Scientist: An isoleucine sits on a loop of our target, a NADAR domain-containing protein from Tessaracoccus, where both helices of a 64-residue minibinder meet it.

The target is: MVILEPYSVAELRTAFAAGAGLDLLLFHGHVPEHPGQVDNGCLSEHYPAPFESDGELFRTVEHYLAWRKATLFGDTHSAQRVLRAESPTTARAIGRTVRPFNDEVWKSHRFEVAVAANVAKFAADPQLADHLRSTGRAVLVNASPIDRVWGIGLSAEDPAALDPARWPGLNIQGFALMEARRRLLS

The starting binder is: MNLTEEERESLKEIGFYVQQRLFELEWLLYKTNKLEGLPEYWEEVEKIYKEVAKLYDKIMKDLQ

Folding the sequences together gives this model.
């Protein structure tokens, strides 16, 4: 059994203080700049990229996150609704209604859930896997001004986005992508 | 400007609602971009999304 060592804002801050010289790759949104082209938008948890995991088919990472939240807490009705959700925003909305819910329990699982989703997603499509591989060793930064859990809570245009000490958000999607990249490259 | 606790709670609730709508606009923009239908109209939708996202970010920073 392999124990995951997640990246975190704390670990990133420590590496910066040690002079590691890490490059930041800021991504935001899931809409490609050019129709039909794969670009950094594919890193988003909202990007449509079907994958199989746990015996089910998921349309986006967001669907998987909401489904795993529902199943973790035994809310099988919500889990089935998520699988039928046409869009990631509907899946997210259903995930917010999961009952019962314990925030501390969810917080202790959500990184590993995000890693599992991204591993399955990028393994399912060689074009996506190639794109993730092309990010090299960059620190992947989800520059969403509206998301402080999966992103950093800042837009890419904000100078504070380049300084991890100033991030209000946890960047869990970015770090989960980095762990998925590590597993897929090995 | 200082906010009361009631005002802060109310803005947080509004913030969650606005966040959901912004994610829905992102999804709409994605679908429209794939359809290549009415570029001028969807450029205006994208402009609105960007302005609301900037305002949302500014408000949420003040709530910290």

Colleague: That is the target's Ile146, and beside it a target helix presents Thr89, Arg92 and Arg96. Every structure and binding outcome we discuss is computed rather than measured.

Scientist: Consider E36L with Y56R. The binder's loop residue Glu36 has no steady contact, while Tyr56, on helix 2, rests against Ile146. Does the pair raise, lower or preserve binding?

Colleague: It lowers predicted binding, and the variant cannot be placed with confidence. Trading an aromatic ring for a charge beside isoleucine is a plausible cause, though neither mutation is tested alone.

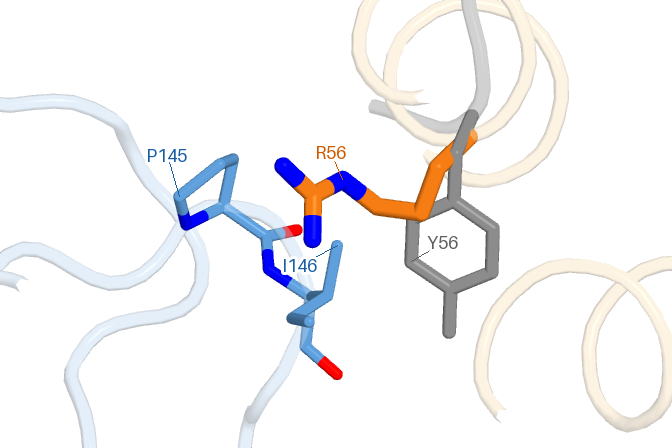
Y56R is overlaid on the earlier pose near target Pro145 and Ile146, with the old side chain gray, the new orange and target residues blue. Only one of the repeated predictions is pictured each time, with dashes for its possible hydrogen bonds; the text follows the consensus of the predictions, so the two can differ.

Scientist: On binder helix 1, Phe16 touches target Arg96, Glu24 touches Thr89, and Phe23 nestles among His46, Thr89, Arg92, Ile146 and Asp147. Does the F16N, F23L, E24S variant enhance binding?

Colleague: No, it reduces modelled binding, and no reliable arrangement emerges. I suspect leucine cannot fill the ring's space at position 23, but the other mutations may contribute.

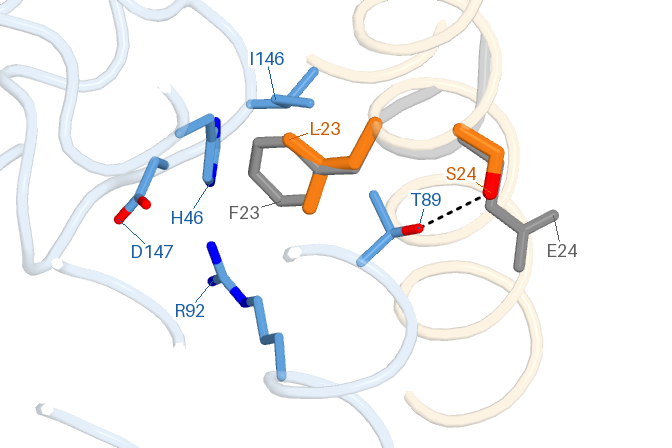
F23L and E24S are shown with target His46, Thr89, Arg92, Ile146 and Asp147.

Scientist: Binder Trp27 lies against target Pro48, Ser87 and Pro88. Its Tyr49 grazes Ile146, and its Lys61 grazes Arg148 and Leu154. Is complex formation favoured or disfavoured by W27P, Y49H and K61R?

Colleague: Disfavoured, in the prediction, with no dependable placement. Proline removes a broad ring and tends to disrupt helices, making it the likeliest culprit.

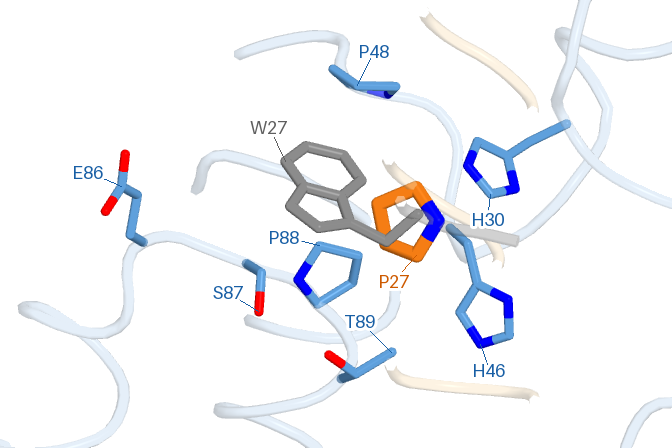
W27P is overlaid on the earlier pose near target Pro48, Ser87 and Pro88.

Scientist: Binder Phe16 leans on Arg96, and the terminal Gln64 hydrogen-bonds to target Arg148. Do F16E and Q64S tend to improve or spoil binding?

Colleague: They seem to do neither in the model. Glu16 forms a salt bridge with Arg96, while Ser64 hardly reaches Arg148, so gain and loss may cancel. The start remains the current lead.

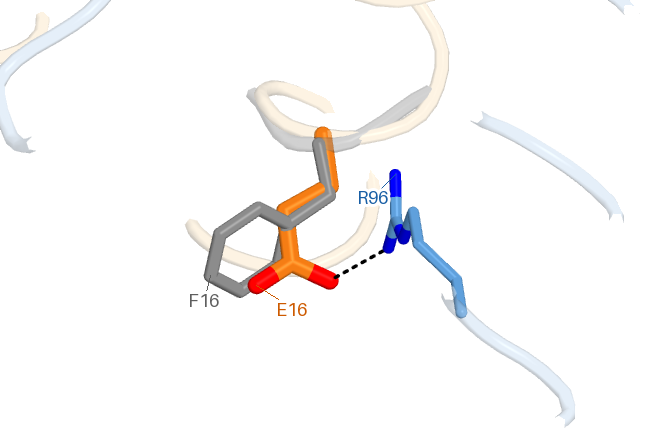
F16E is shown beside target Arg96.

Scientist: On helix 1, Leu22 contacts target Ile146 and Glu24 contacts Thr89. Do L22A and E24G strengthen the binder's hold?

Colleague: Yes, predicted binding strengthens greatly, and this becomes the current lead. Ala22 still meets Ile146, while Gly24 only skims Thr89. The binder's Phe23 backbone gains a hydrogen bond to Thr89, and its Met60 settles against Arg148. Smaller side chains may let the helix seat better, though the credit cannot be divided.

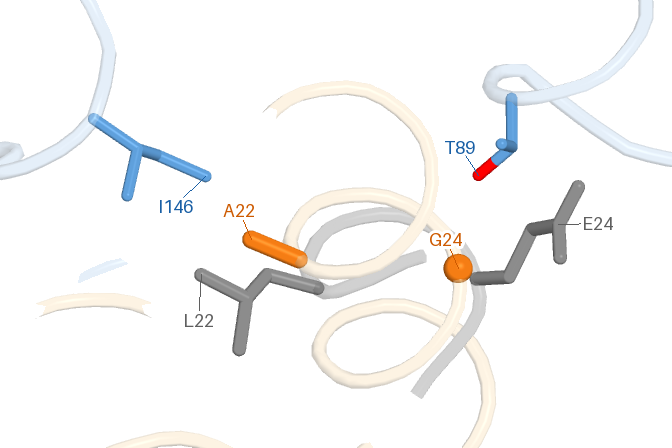
L22A and E24G are shown with target Thr89 and Ile146.

Scientist: Consider F16D with G24E, where the binder's ring touches Arg96 and its glycine skims Thr89. Is binding raised, lowered or preserved?

Colleague: Raised, by prediction, and both mutations carry forward. Asp16 makes a salt bridge with Arg96 and the restored Glu24 rests on Thr89, though Phe23's backbone bond goes. Charge pairing may help. Since glycine proves dispensable, Ala22 looks the likelier source of the previous gain.

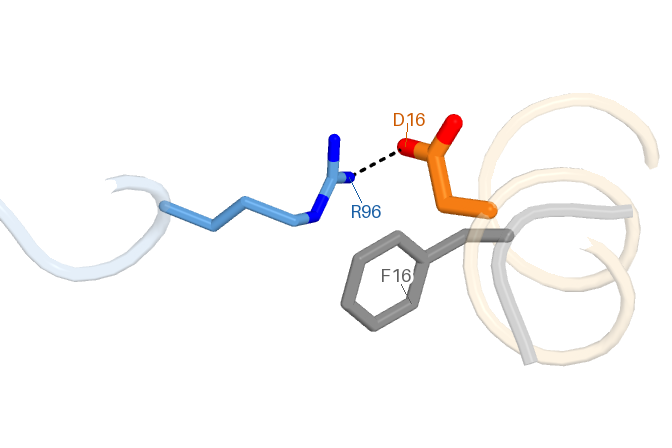
F16D is shown beside target Arg96.

Scientist: Binder Tyr17 has no steady contact, and Gln64 now only brushes Arg148. Does the Y17D, Q64D variant enhance binding?

Colleague: No, computed binding is about unaltered, so neither is kept. Asp17 pairs with Arg96 and Asp64 with Arg148, but the binder's Asp16 and Asp57 lose their bridges to those same arginines. The new acids appear merely to replace the old ones.

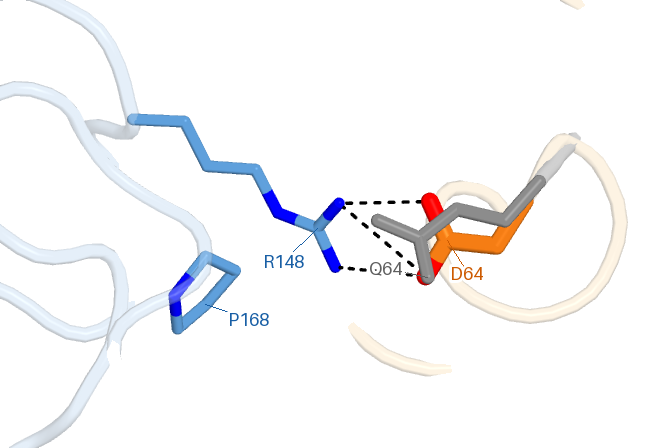
Q64D is shown with target Arg148 and Pro168.

Scientist: Tyr17 and Arg21 on helix 1, and Trp42 on helix 2, all lack steady target contacts. Is complex formation favoured or disfavoured by Y17D, R21I and W42K?

Colleague: Favoured, in the model, making this the current lead. Asp17 takes over Arg96 from Asp16, Ile21 has no steady partner, and Lys42 brushes target Val31. Binder Glu24 and Asn33 gain hydrogen bonds to Thr89 and the Pro32 backbone respectively, and its Glu36 meets target Pro35. The previous trial left Arg21 near Arg96, so removing that repulsion may let Asp17 pay off.

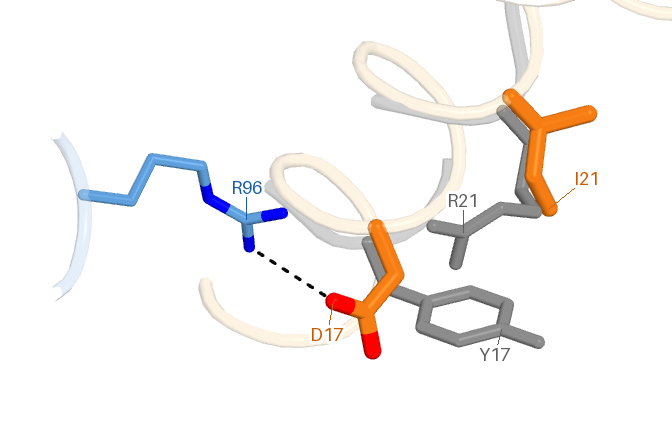
Y17D and R21I are shown with target Arg96.

Scientist: Binder Leu29 and Lys42 each graze Val31. Would L29W with K42W tend to improve or spoil binding?

Colleague: It tends to spoil predicted binding. Trp29 still only grazes Val31, and Trp42 has no steady contact. Contacts are even gained elsewhere, so they do not explain the decline.

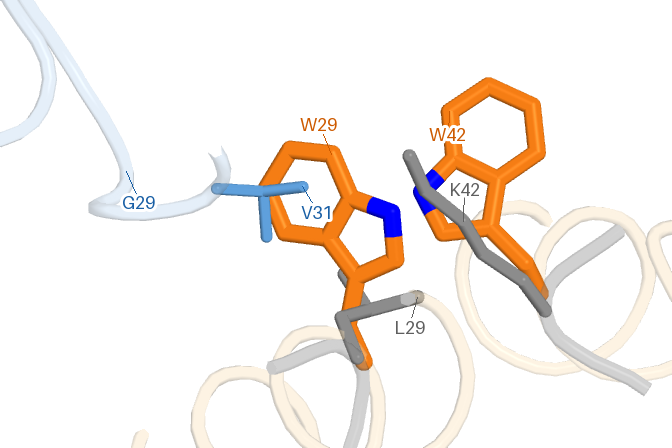
L29W and K42W are shown with target Gly29 and Val31.

Scientist: Binder Phe23 sits among His46, Arg92, Ile146 and Asp147. Its Tyr30 covers target His30, Val31, Pro32 and Pro48, and its Glu36 touches Pro35. Do F23Y, Y30H and E36Y strengthen the hold?

Colleague: No, modelled binding stays roughly where it was. Tyr23 keeps the ring's contacts and hydrogen-bonds to Asp147. The binder's new histidine touches only target His30, and Tyr36 loses Pro35, perhaps offsetting that gain.

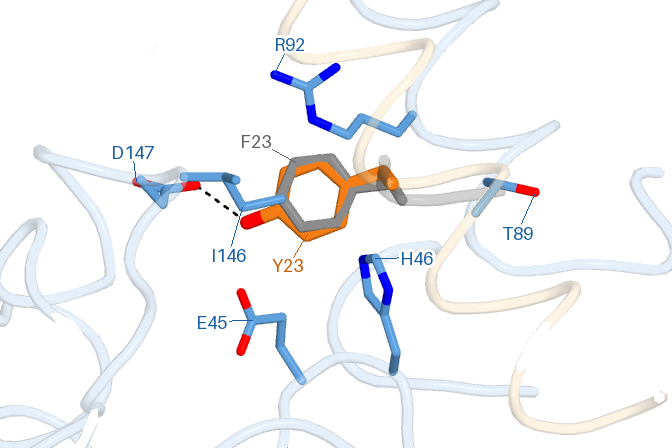
F23Y is shown with target His46, Arg92, Ile146 and Asp147.

Scientist: Consider D16Y with Y30L. Binder Asp16 now hardly reaches Arg96, while Tyr30 covers that same loop patch. Do they raise, lower or preserve binding?

Colleague: They preserve it, as computed. Tyr16 rests on Arg96, and Leu30 keeps target His30, Val31 and Pro48 but not Pro32. This largely nonpolar patch apparently accepts an aliphatic side chain too.

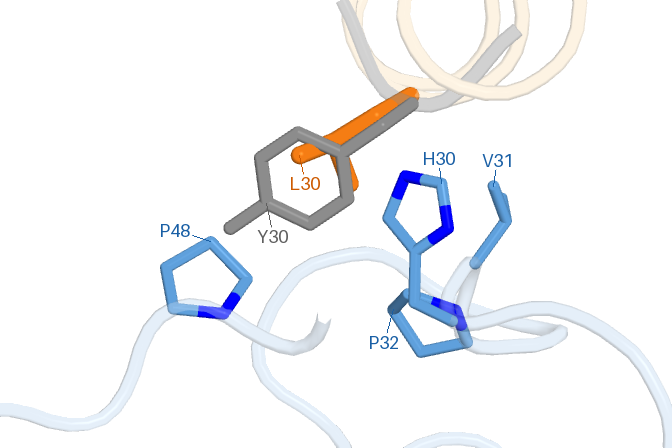
Y30L is shown with target His30, Val31, Pro32 and Pro48.

Scientist: Binder Phe23 occupies its pocket, Glu24 hydrogen-bonds to Thr89, and Glu36 touches Pro35. Does the F23Y, E24L, E36R variant enhance binding?

Colleague: No, predicted binding is essentially unaltered. Tyr23 again bonds to Asp147, Leu24 only skims Thr89, and Arg36 retains Pro35. The added hydroxyl seems tolerated, with any benefit possibly spent on the lost Thr89 bond.

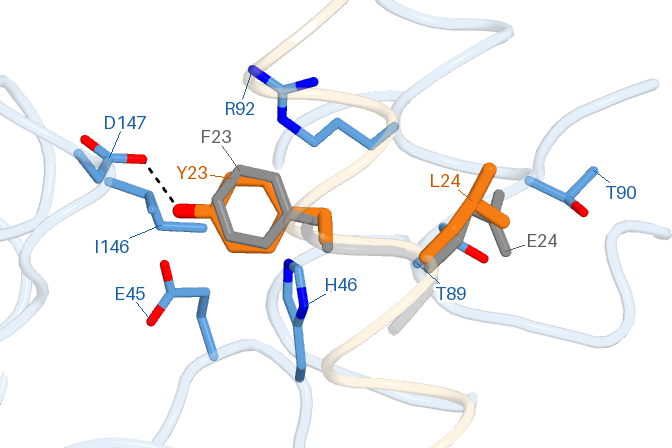
F23Y and E24L are shown with target His46, Thr89, Arg92, Ile146 and Asp147.

Scientist: Binder Asp17 pairs with Arg96, and Phe23 contacts His46, Arg92, Ile146 and Asp147. Is complex formation favoured or disfavoured by D17W and F23Q?

Colleague: Disfavoured, the prediction says. Trp17 finds no steady partner, and Gln23 keeps only Arg92, adding a hydrogen bond to it. Binder Gln19 and Gln20 also stop nestling against target Arg92 and Ala93. The lost salt bridge and the underfilled pocket could both matter.

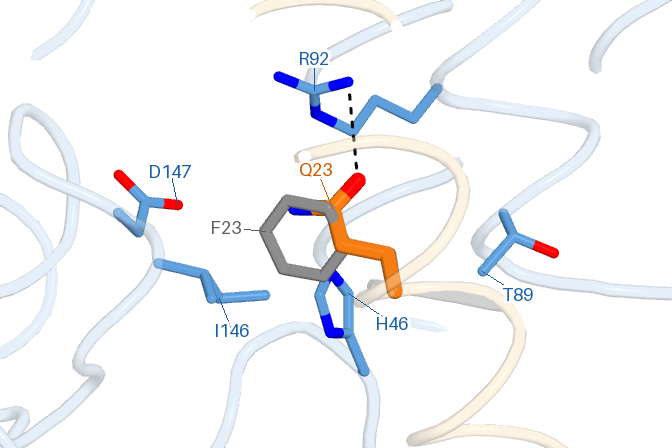
F23Q is shown with target His46, Thr89, Arg92, Ile146 and Asp147.

Scientist: With binder Asp17 bridging to Arg96 and Ala22 against Ile146, do D17L and A22I tend to improve or spoil binding?

Colleague: They spoil modelled binding severely. Leu17 loses Arg96. Ile22 still touches Ile146, but the binder's Gln19, Gln20 and Phe23 each lose some packing. Bulk at 22 may push the helix outward, consistent with the earlier alanine result, though the missing charge clouds that inference.

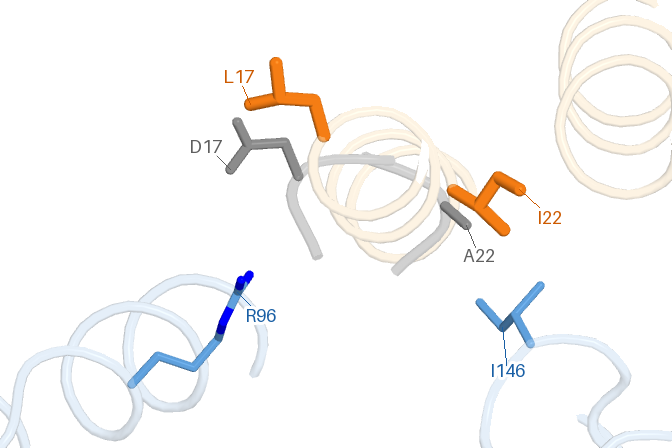
A22I and D17L are shown with target Arg96 and Ile146.

Scientist: Binder Trp27 spans target His30, Pro48, Ser87 and Pro88. Its Asn33 touches Val31 and bonds to the Pro32 backbone, and its Gln64 brushes Arg148. Do W27Y, N33G and Q64E strengthen the hold?

Colleague: No, expected binding stays about level. Tyr27 rests on Ser87, Pro88 and Thr89, Gly33 hardly reaches Val31, and Glu64 forms a salt bridge with Arg148. That bridge may compensate for the reduced loop contact.

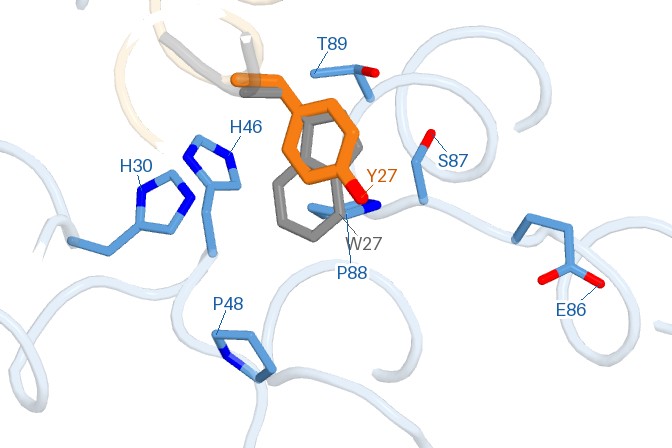
W27Y is shown with target His30, Pro48, Ser87, Pro88 and Thr89.

Scientist: Consider Q19F with F23H. Binder Gln19 hydrogen-bonds to Arg92 and the Ile146 backbone, one turn from Phe23 in its pocket. Is binding raised, lowered or preserved?

Colleague: Lowered sharply, by prediction. Phe19 lies against Arg92, Ile146 and Asp147 but cannot make glutamine's bonds. His23 touches His46, Thr89 and Arg92, losing Ile146 and Asp147. Either the missing bonds or the smaller, more polar ring could be responsible.

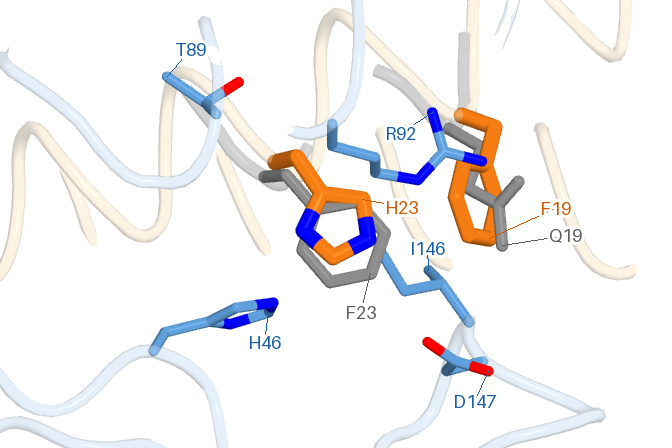
F23H and Q19F are shown with target His46, Thr89, Arg92, Ile146 and Asp147.

Scientist: Which design ranks best overall?

Colleague: The one from the eighth trial, carrying F16D, Y17D, R21I, L22A and W42K. Its predicted binding is far better than the start's, and its interface is modelled with confidence.

Its sequence is: MNLTEEERESLKEIGDDVQQIAFELEWLLYKTNKLEGLPEYKEEVEKIYKEVAKLYDKIMKDLQ

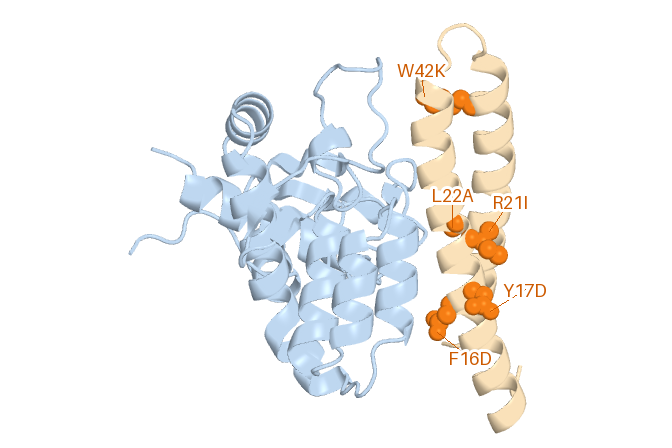
The whole final complex shows the target in pale blue and the binder in pale orange, with side chains that differ from the start as orange spheres.

Scientist: What does this target want from a binder?

Colleague: The predictions favour phenylalanine or tyrosine at binder position 23, between target Arg92 and Ile146, with a small alanine at 22 and hydrogen-bonding glutamines at 19 and 20. They favour an acid facing Arg96, preferably at 17 with no positive charge at 21. An aromatic at 27 and tyrosine or leucine at 30 cover the target's prolines and nearby loop. From helix 2, Tyr49 meets target His28, Tyr56 meets Ile146 and Met60 meets Arg148.

They argue against bulk at 22, phenylalanine at 19, proline at 27, arginine at 56, and leucine, glutamine or histidine at 23. Extra acids aimed at an already paired arginine seem to add little. Because the mutations come in groups, each preference remains an inference.